Side-chain replacements in a nanobody designed against UPF0235 protein UT36_C0004G0022

The target is UPF0235 protein UT36_C0004G0022 from unclassified Candidatus Peregrinibacteria.

Target sequence: MDKTIPRYYRLKVIPKSSTTELVEIMSDGTLKIRVAAPPEKGKANAELIKFLSNHFGVLKTAITIVSGKSEPLKLIRITK

Starting nanobody sequence: EVQLVESGGGLVQAGGSLRLSCVASGISIRFEIFAWYRQPPGNERDWVATIFEKLSTYADSVKGRFTVSRDNAKNTLYLQMNSLEPEDTATYYCWDNFNDIWGQGTLVTVSS

This is the structural model for those sequences.
């Protein structure tokens, strides 16, 4: 039975990639994600949220960029 | 509540192998970030490996000898330790990154 506990992920986002994919787990727990969209904060962030929604099987509204909206290092909250 | 329980430690001769297990309860391991740490006698706790899904990364001192893995159906993480050396002697802990929860540890002693 799933729990409704929010999960926080620290991400390092690499924009302007050919694909959107999870590519690496860093020693400190940061997830490195390539994003197939320009670095403009609106476009890359939208593609990231789409990817996370599909990957974790949650609605886009369950995903919040808590900090780093305009930076490559982001803190993301996901609720189920 | 979330709990982590390590097992599989023991006494092994240098060059030997052990597989440690970390059974999680109260949380699914599927989307969690976990790590293995070890604390040698009289020393600080050292990072060993981090795992998320099928991705993993390792401390230089264990690369090529240790492998982390997981079994989602058993909600269990593993640390396969090969080519063990006396310097690997430590209490090994698994750690849930999100909840900041540690297991109680399992002692590995590698004799020469």
């Amino acid at each position: 039975m799933d729990k409704t506990i929010p999960r926080y992920y620290r991400l390092k986002v690499i924009p302007k990639s050919s694909t959107t994919e999870l590519v690496e787990i860093m020693s400190d727990g940061t997830l490195k994600i390539r994003v197939a969209a320009p670095p403009e904060k609106g476009k890359a962030n939208a593609e990231l949220i789409k990817f996370l929604s599909n990957h974790f099987g949650v609605l886009k509204t369950a995903i919040t960029i808590v900090s780093g909206k305009s930076e490559p290092l982001k803190l993301i909250r996901i609720t189920k | 509540e979330v709990q982590l329980v390590e097992s599989g430690g023991g006494l092994v001769q240098a060059g030997g192998s052990l597989r440690l297990s970390c059974v999680a309860s109260g949380i699914s391991i599927r989307f969690e970030i976990f790590a293995w740490y070890r604390q040698p006698p009289g020393n600080e706790r050292d990072w060993v490996a981090t795992i998320f899904e099928k991705l993993s990364t390792y401390a230089d001192s264990v690369k090529g000898r240790f492998t982390v893995s997981r079994d989602n159906a058993k909600n269990t993480l593993y640390l396969q330790m090969n080519s063990l050396e006396p310097e690997d002697t430590a209490t090994y802990y698994c750690w849930d990154n999100f909840n900041d929860i540690w297991g109680q540890g399992t002692l590995v002693t590698v004799s020469s």

All structures and effects on binding come from a structure prediction model, so they are plausible estimates rather than measurements.

Round 1 makes the replacement S56E in CDR2 of the starting nanobody, which serves as the template (the best design so far), and predicted binding is much weaker. Binder S56 only grazes target I25, yet with glutamate the nanobody cannot be placed reliably. A longer, charged side chain may be hard to accommodate beside this hydrophobic residue.

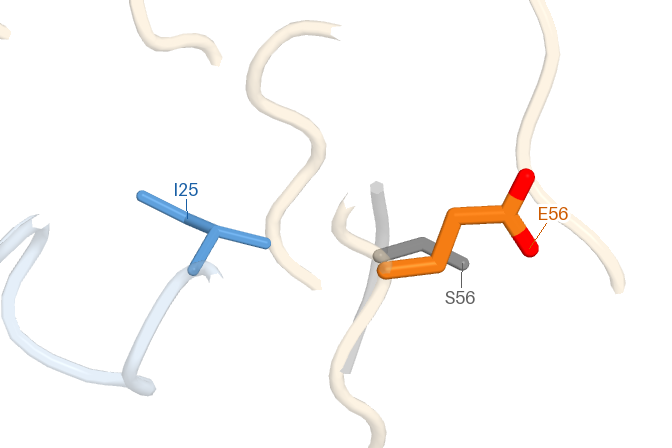
S56E near target I25, overlaid on the template's pose, with the old side chain gray, the new one orange and the target blue. Only one of the repeated predictions is pictured each time, with dashes for its possible hydrogen bonds; the description keeps to bonds found in a majority of the models.

Round 2 tests F98N in CDR3, and the modelled interface improves. The phenylalanine lies against target I5, P6 and R7, whereas the asparagine gives up those contacts and hydrogen-bonds to the backbone of target Y8. Binder I33 also gains contact with target L31. An accessible strand backbone appears to suit a small amide better than a bulky ring. F98N enters the template.

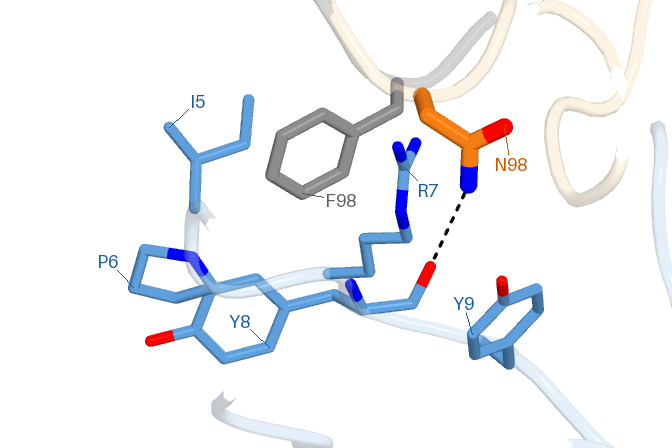
F98N with target I5, P6, R7, Y8 and Y9.

In round 3, F31L+N97T gives a poorer predicted binder. In CDR1, leucine retains the backbone hydrogen bond to target Y9 and the contact with target F56, and adds one with target R7. In CDR3, N97 brushes target D28 and G29, while threonine makes no lasting contact. Either replacement could be responsible, and neither is kept.

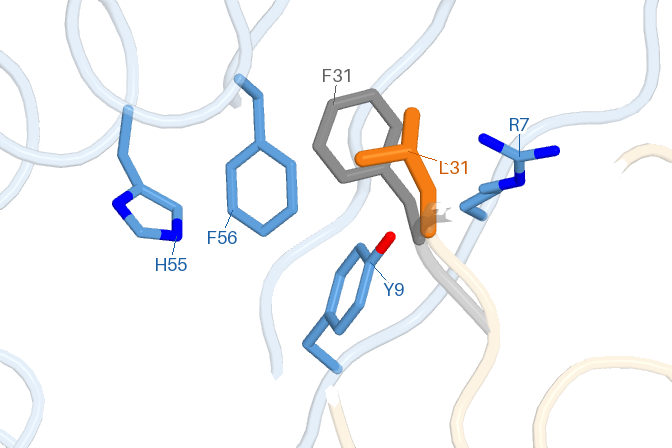
F31L with target R7, Y9, H55 and F56.

Round 4 makes F31I alone, which is predicted to weaken binding greatly. Isoleucine likewise keeps the backbone bond to target Y9, rests against target F56 and reaches target R7, so the contacts do not explain the loss. One possibility is that a flat ring fits against target F56 better than a branched aliphatic chain does. The template retains F31.

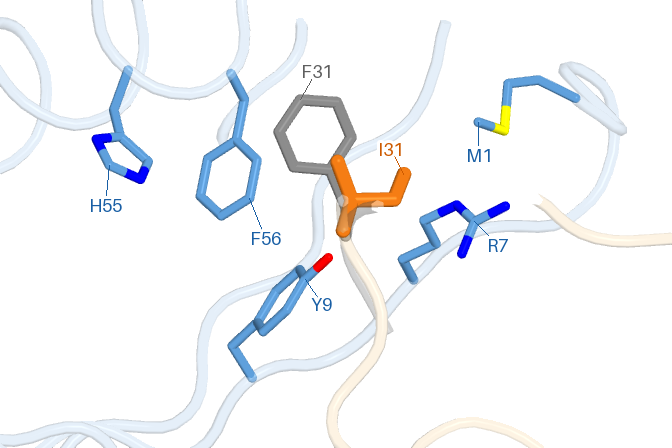
F31I with target M1, R7, Y9, H55 and F56.

With E53Y in round 5, the modelled interface deteriorates sharply. Binder E53, in CDR2, lies against H55 on a target helix and hydrogen-bonds to it, while the tyrosine variant has no dependable binding position. A carboxylate is a good partner for histidine, and a large phenol probably cannot reproduce that geometry. The replacement is dropped.

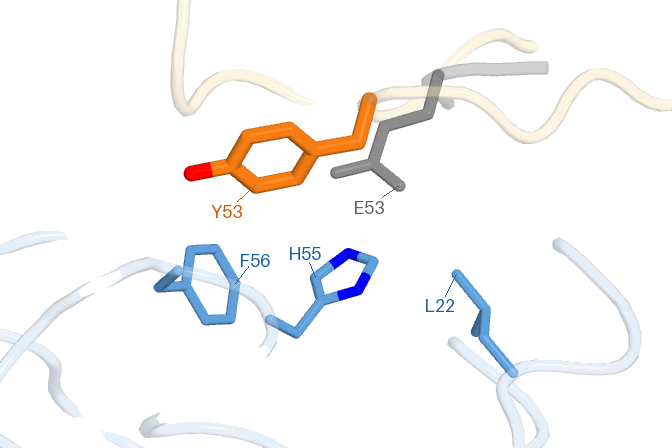
E53Y with target L22, H55 and F56.

Round 6 combines L55N+N99Y, and the result is a far poorer predicted binder. Binder L55, in CDR2, lies along the target strand from L22 to I25, whereas N99 in CDR3 has no persistent partner. The variant's placement is uncertain. Loss of the leucine's nonpolar surface is a likely cause, although the tyrosine may contribute, and both are discarded.

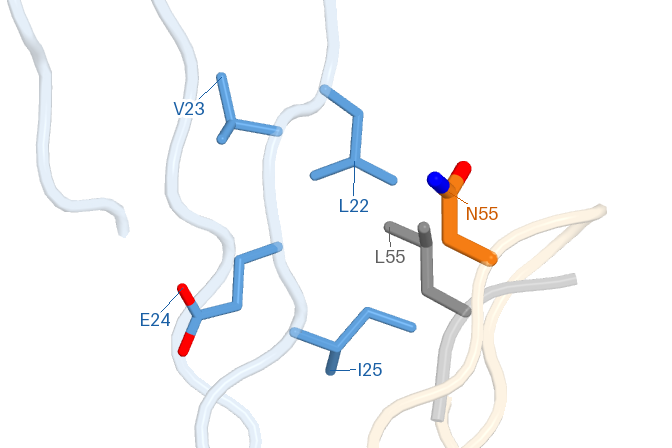
L55N with target L22, V23, E24 and I25.

Round 7 introduces I33L in CDR1, and predicted binding is much weaker. In the template, I33 nestles among target Y9, I25, G29 and L31, but with leucine no convincing complex forms. The two side chains match in size and differ in branching, which suggests that this site selects for shape as well as hydrophobicity. Isoleucine stays.

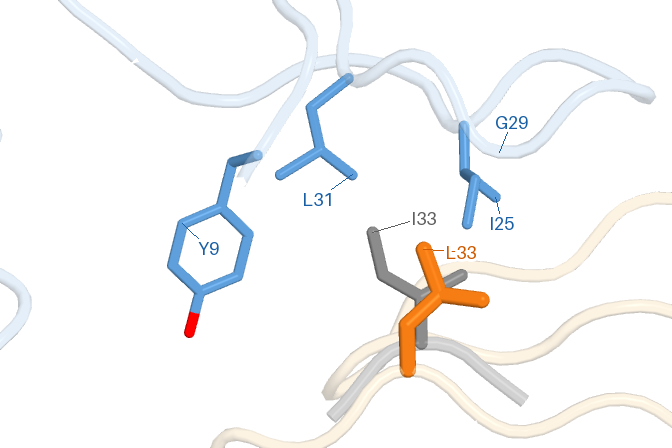
I33L with target Y9, I25, G29 and L31.

The CDR2 replacement F52K, in round 8, is predicted to weaken binding severely. Binder F52 occupies a hydrophobic patch formed by target Y9, L22, I25, L31 and F56, and the lysine variant cannot be positioned with any certainty. Lysine removes the ring and would presumably bury a charge with no partner. The template is unchanged.

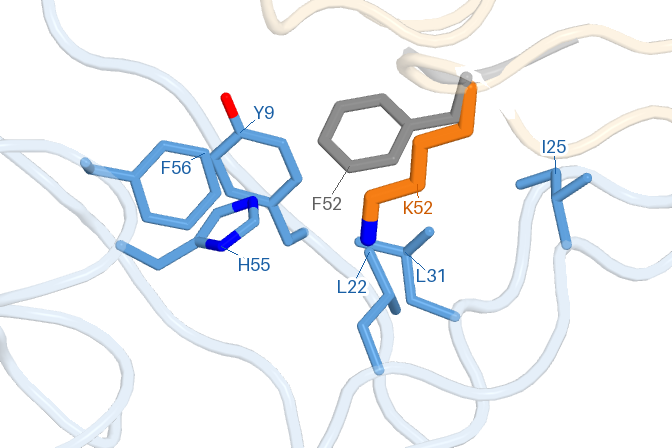
F52K overlaid on the template's pose, with target Y9, L22, I25, L31, H55 and F56.

Round 9 alters neighbouring CDR1 residues with E32Q+I33M, and the modelled interface deteriorates greatly. Glutamine lacks the charge behind the salt bridge from binder E32 to target R7, and methionine puts a long, flexible chain in the site that I33 fills. No reliable arrangement emerges. Round 7 makes position 33 the likelier cause, but the effects are not separated, and neither replacement is retained.

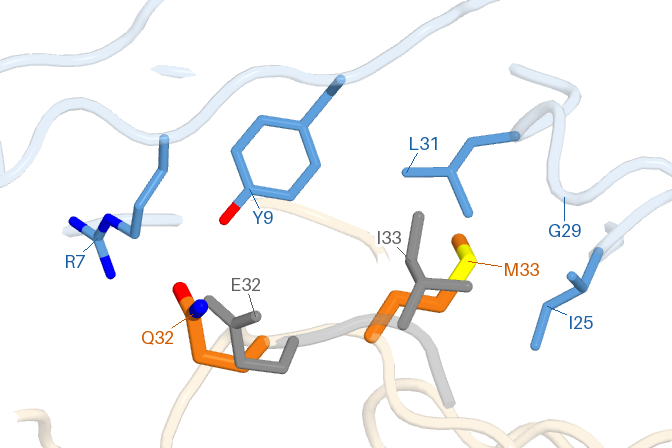
E32Q+I33M with target R7, Y9, I25, G29 and L31.

In round 10, S28W leaves predicted binding about the same. This CDR1 serine makes only glancing contact with target R7, and tryptophan does no more with target D2. The position seems to lie at the rim of the interface, where a large ring is tolerated but finds little to bind. The template keeps S28.

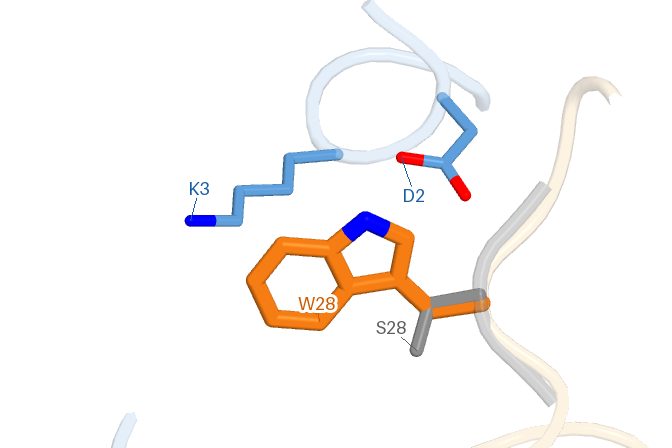
S28W with target D2 and K3.

Round 11 pairs F31W+L55V and yields a much poorer predicted binder. Tryptophan preserves the backbone bond to target Y9 and touches target R7 and H55 as well as F56. Valine still meets target L22, E24 and I25 but no longer reaches V23. The indole may be too large, the valine too short, or both. Despite the wider contact at position 31, the pair is rejected.

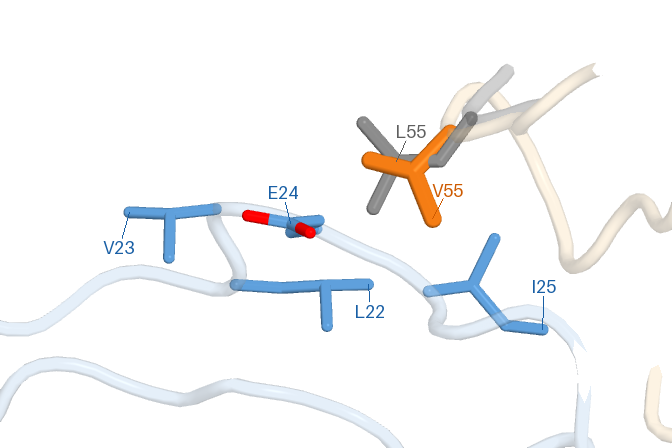
L55V with target L22, V23, E24 and I25.

Round 12 tests L55R, and predicted binding is far weaker. Arginine runs along target L22, V23 and E24 and adds a hydrogen bond to the L22 backbone, but it loses the leucine's contact with target I25. The new bond apparently does not repay that loss and the cost of partly burying a charge, even with target E24 nearby. Arginine is not adopted.

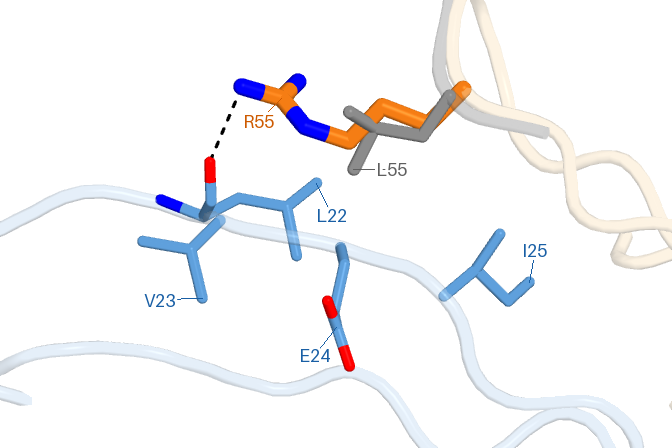
L55R with target L22, V23, E24 and I25.

With L55Y in round 13, the modelled interface deteriorates, though less than with arginine. Tyrosine covers the same target stretch as leucine, L22 to I25, and also hydrogen-bonds to the target L22 backbone. These contacts give no evident reason for the decline, but the compact leucine may fit the strand more closely. It remains in the template.

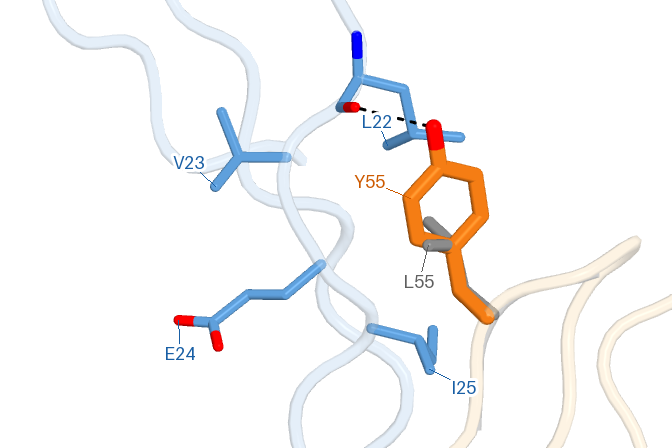
L55Y with target L22, V23, E24 and I25.

Round 14 makes F31S, which is predicted to weaken binding greatly. Serine could in principle keep the backbone bond to target Y9, but it offers almost no surface to target F56, and the variant has no well-defined position on the target. This suggests that the side chain matters here in addition to the backbone. Phenylalanine is kept.

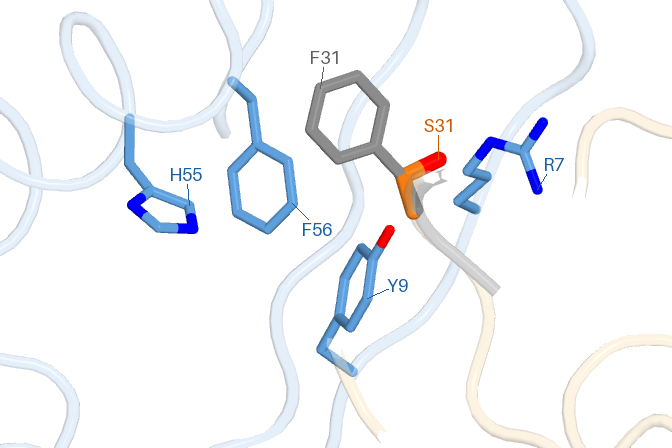
F31S overlaid on the template's pose, with target R7, Y9, H55 and F56.

In round 15, F52A produces a far poorer predicted binder. A methyl group cannot span target Y9, L22, I25, L31 and F56 as the ring does, and no trustworthy complex results. Because alanine adds no charge, loss of the ring may be enough to explain the lysine result too. The template retains F52.

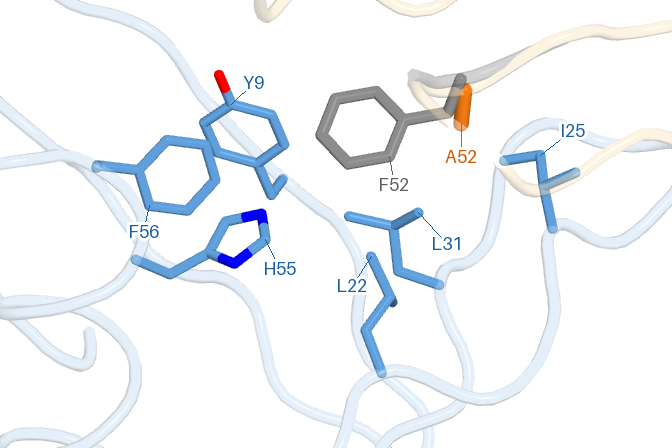
F52A overlaid on the template's pose, with target Y9, L22, I25, L31, H55 and F56.

Round 16 introduces R30E+E32I in CDR1, and predicted binding is stronger. Binder position 30 has no stable contact as either arginine or glutamate. At position 32, the salt bridge to target R7 gives way to nonpolar contact with the same residue. Isoleucine may suit the arginine's aliphatic stem, and E30 may complement the target's net positive charge from a distance, but their shares cannot be assigned. Binder T57 also gains contact with target I25, as it does in the unfavorable rounds 3, 11 and 13. Both replacements join the template.

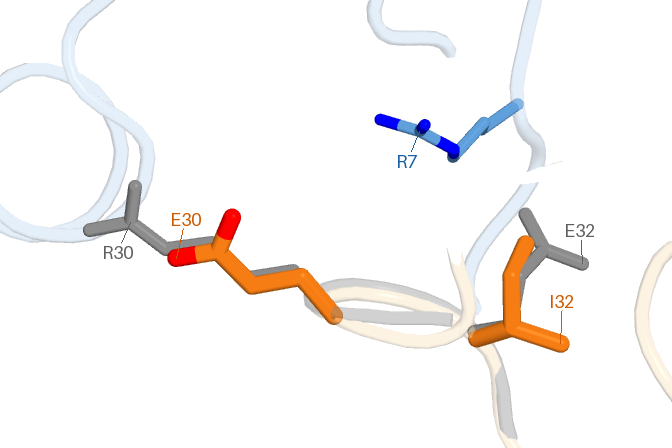
R30E+E32I with target R7.

The CDR3 replacement N97H, in round 17, gives a better predicted binder. Asparagine only skims the target loop at D28 and G29, whereas histidine settles against G29. Glycine leaves its backbone exposed, which plausibly offers a flat seat for the imidazole ring. The contact between binder T57 and target I25 disappears, so it seems dispensable. N97H is carried forward.

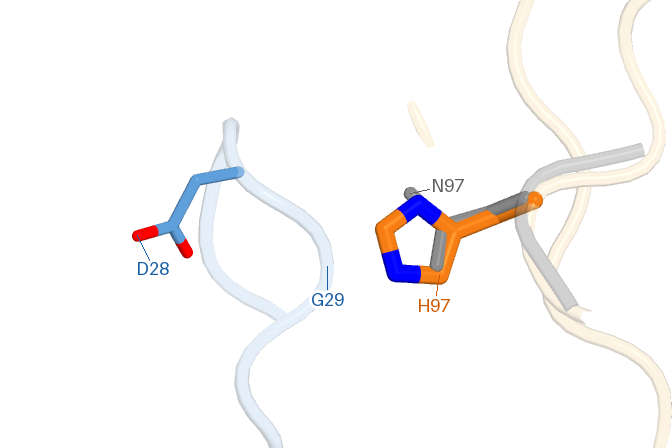
N97H with target D28 and G29.

Round 18 repeats F31I on the updated template, and the modelled interface deteriorates. Isoleucine keeps the backbone bond to target Y9 and touches target R7, but this time it loses contact with target F56. The setback is smaller than in round 4, yet phenylalanine is preferred in both backgrounds and is retained.

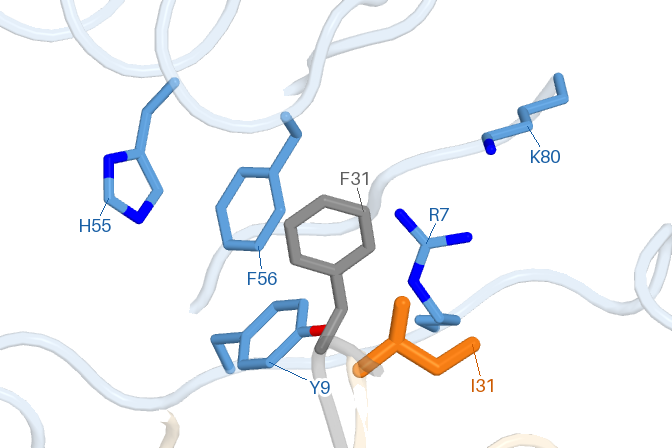
F31I with target R7, Y9, H55, F56 and K80.

The best design overall is the template from round 17, which carries R30E+E32I+N97H+F98N. It is a much better predicted binder than the starting nanobody, and its interface is modelled with confidence.

Final nanobody sequence: EVQLVESGGGLVQAGGSLRLSCVASGISIEFIIFAWYRQPPGNERDWVATIFEKLSTYADSVKGRFTVSRDNAKNTLYLQMNSLEPEDTATYYCWDHNNDIWGQGTLVTVSS

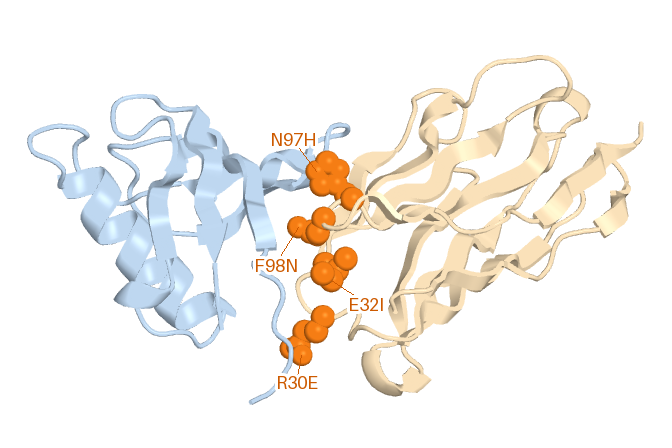
The final complex, with the target pale blue, the binder pale orange and side chains that differ from the start as orange spheres.

For this target, the predictions favor a closely fitted hydrophobic core supplied by CDR1 and CDR2. Binder position 52 calls for phenylalanine in the patch of target Y9, L22, I25, L31 and F56, with isoleucine at binder position 33 sharing that surface. Position 31 does best with phenylalanine against target F56 and a backbone bond to target Y9, and position 55 with leucine along target L22 to I25.

Around this core, the predictions favor binder E53 paired with target H55, binder N98 bonded to the target Y8 backbone, and binder H97 against target G29. Binder I32 against target R7 is favored in combination with E30, so the original salt bridge is not required. Binder W47, T50 and T57 meet the target between I25 and S27, but their preferences are untested.

The predictions argue against shrinking or charging position 52, altering the branching at 33, using a small or aliphatic residue at 31, and placing arginine or tyrosine at 55, tyrosine at 53 or glutamate at 56. Bulk at position 28 brings no predicted gain. Extra contacts in the core do not by themselves strengthen predicted binding, and the modelled gains come from adjusting the residues around it.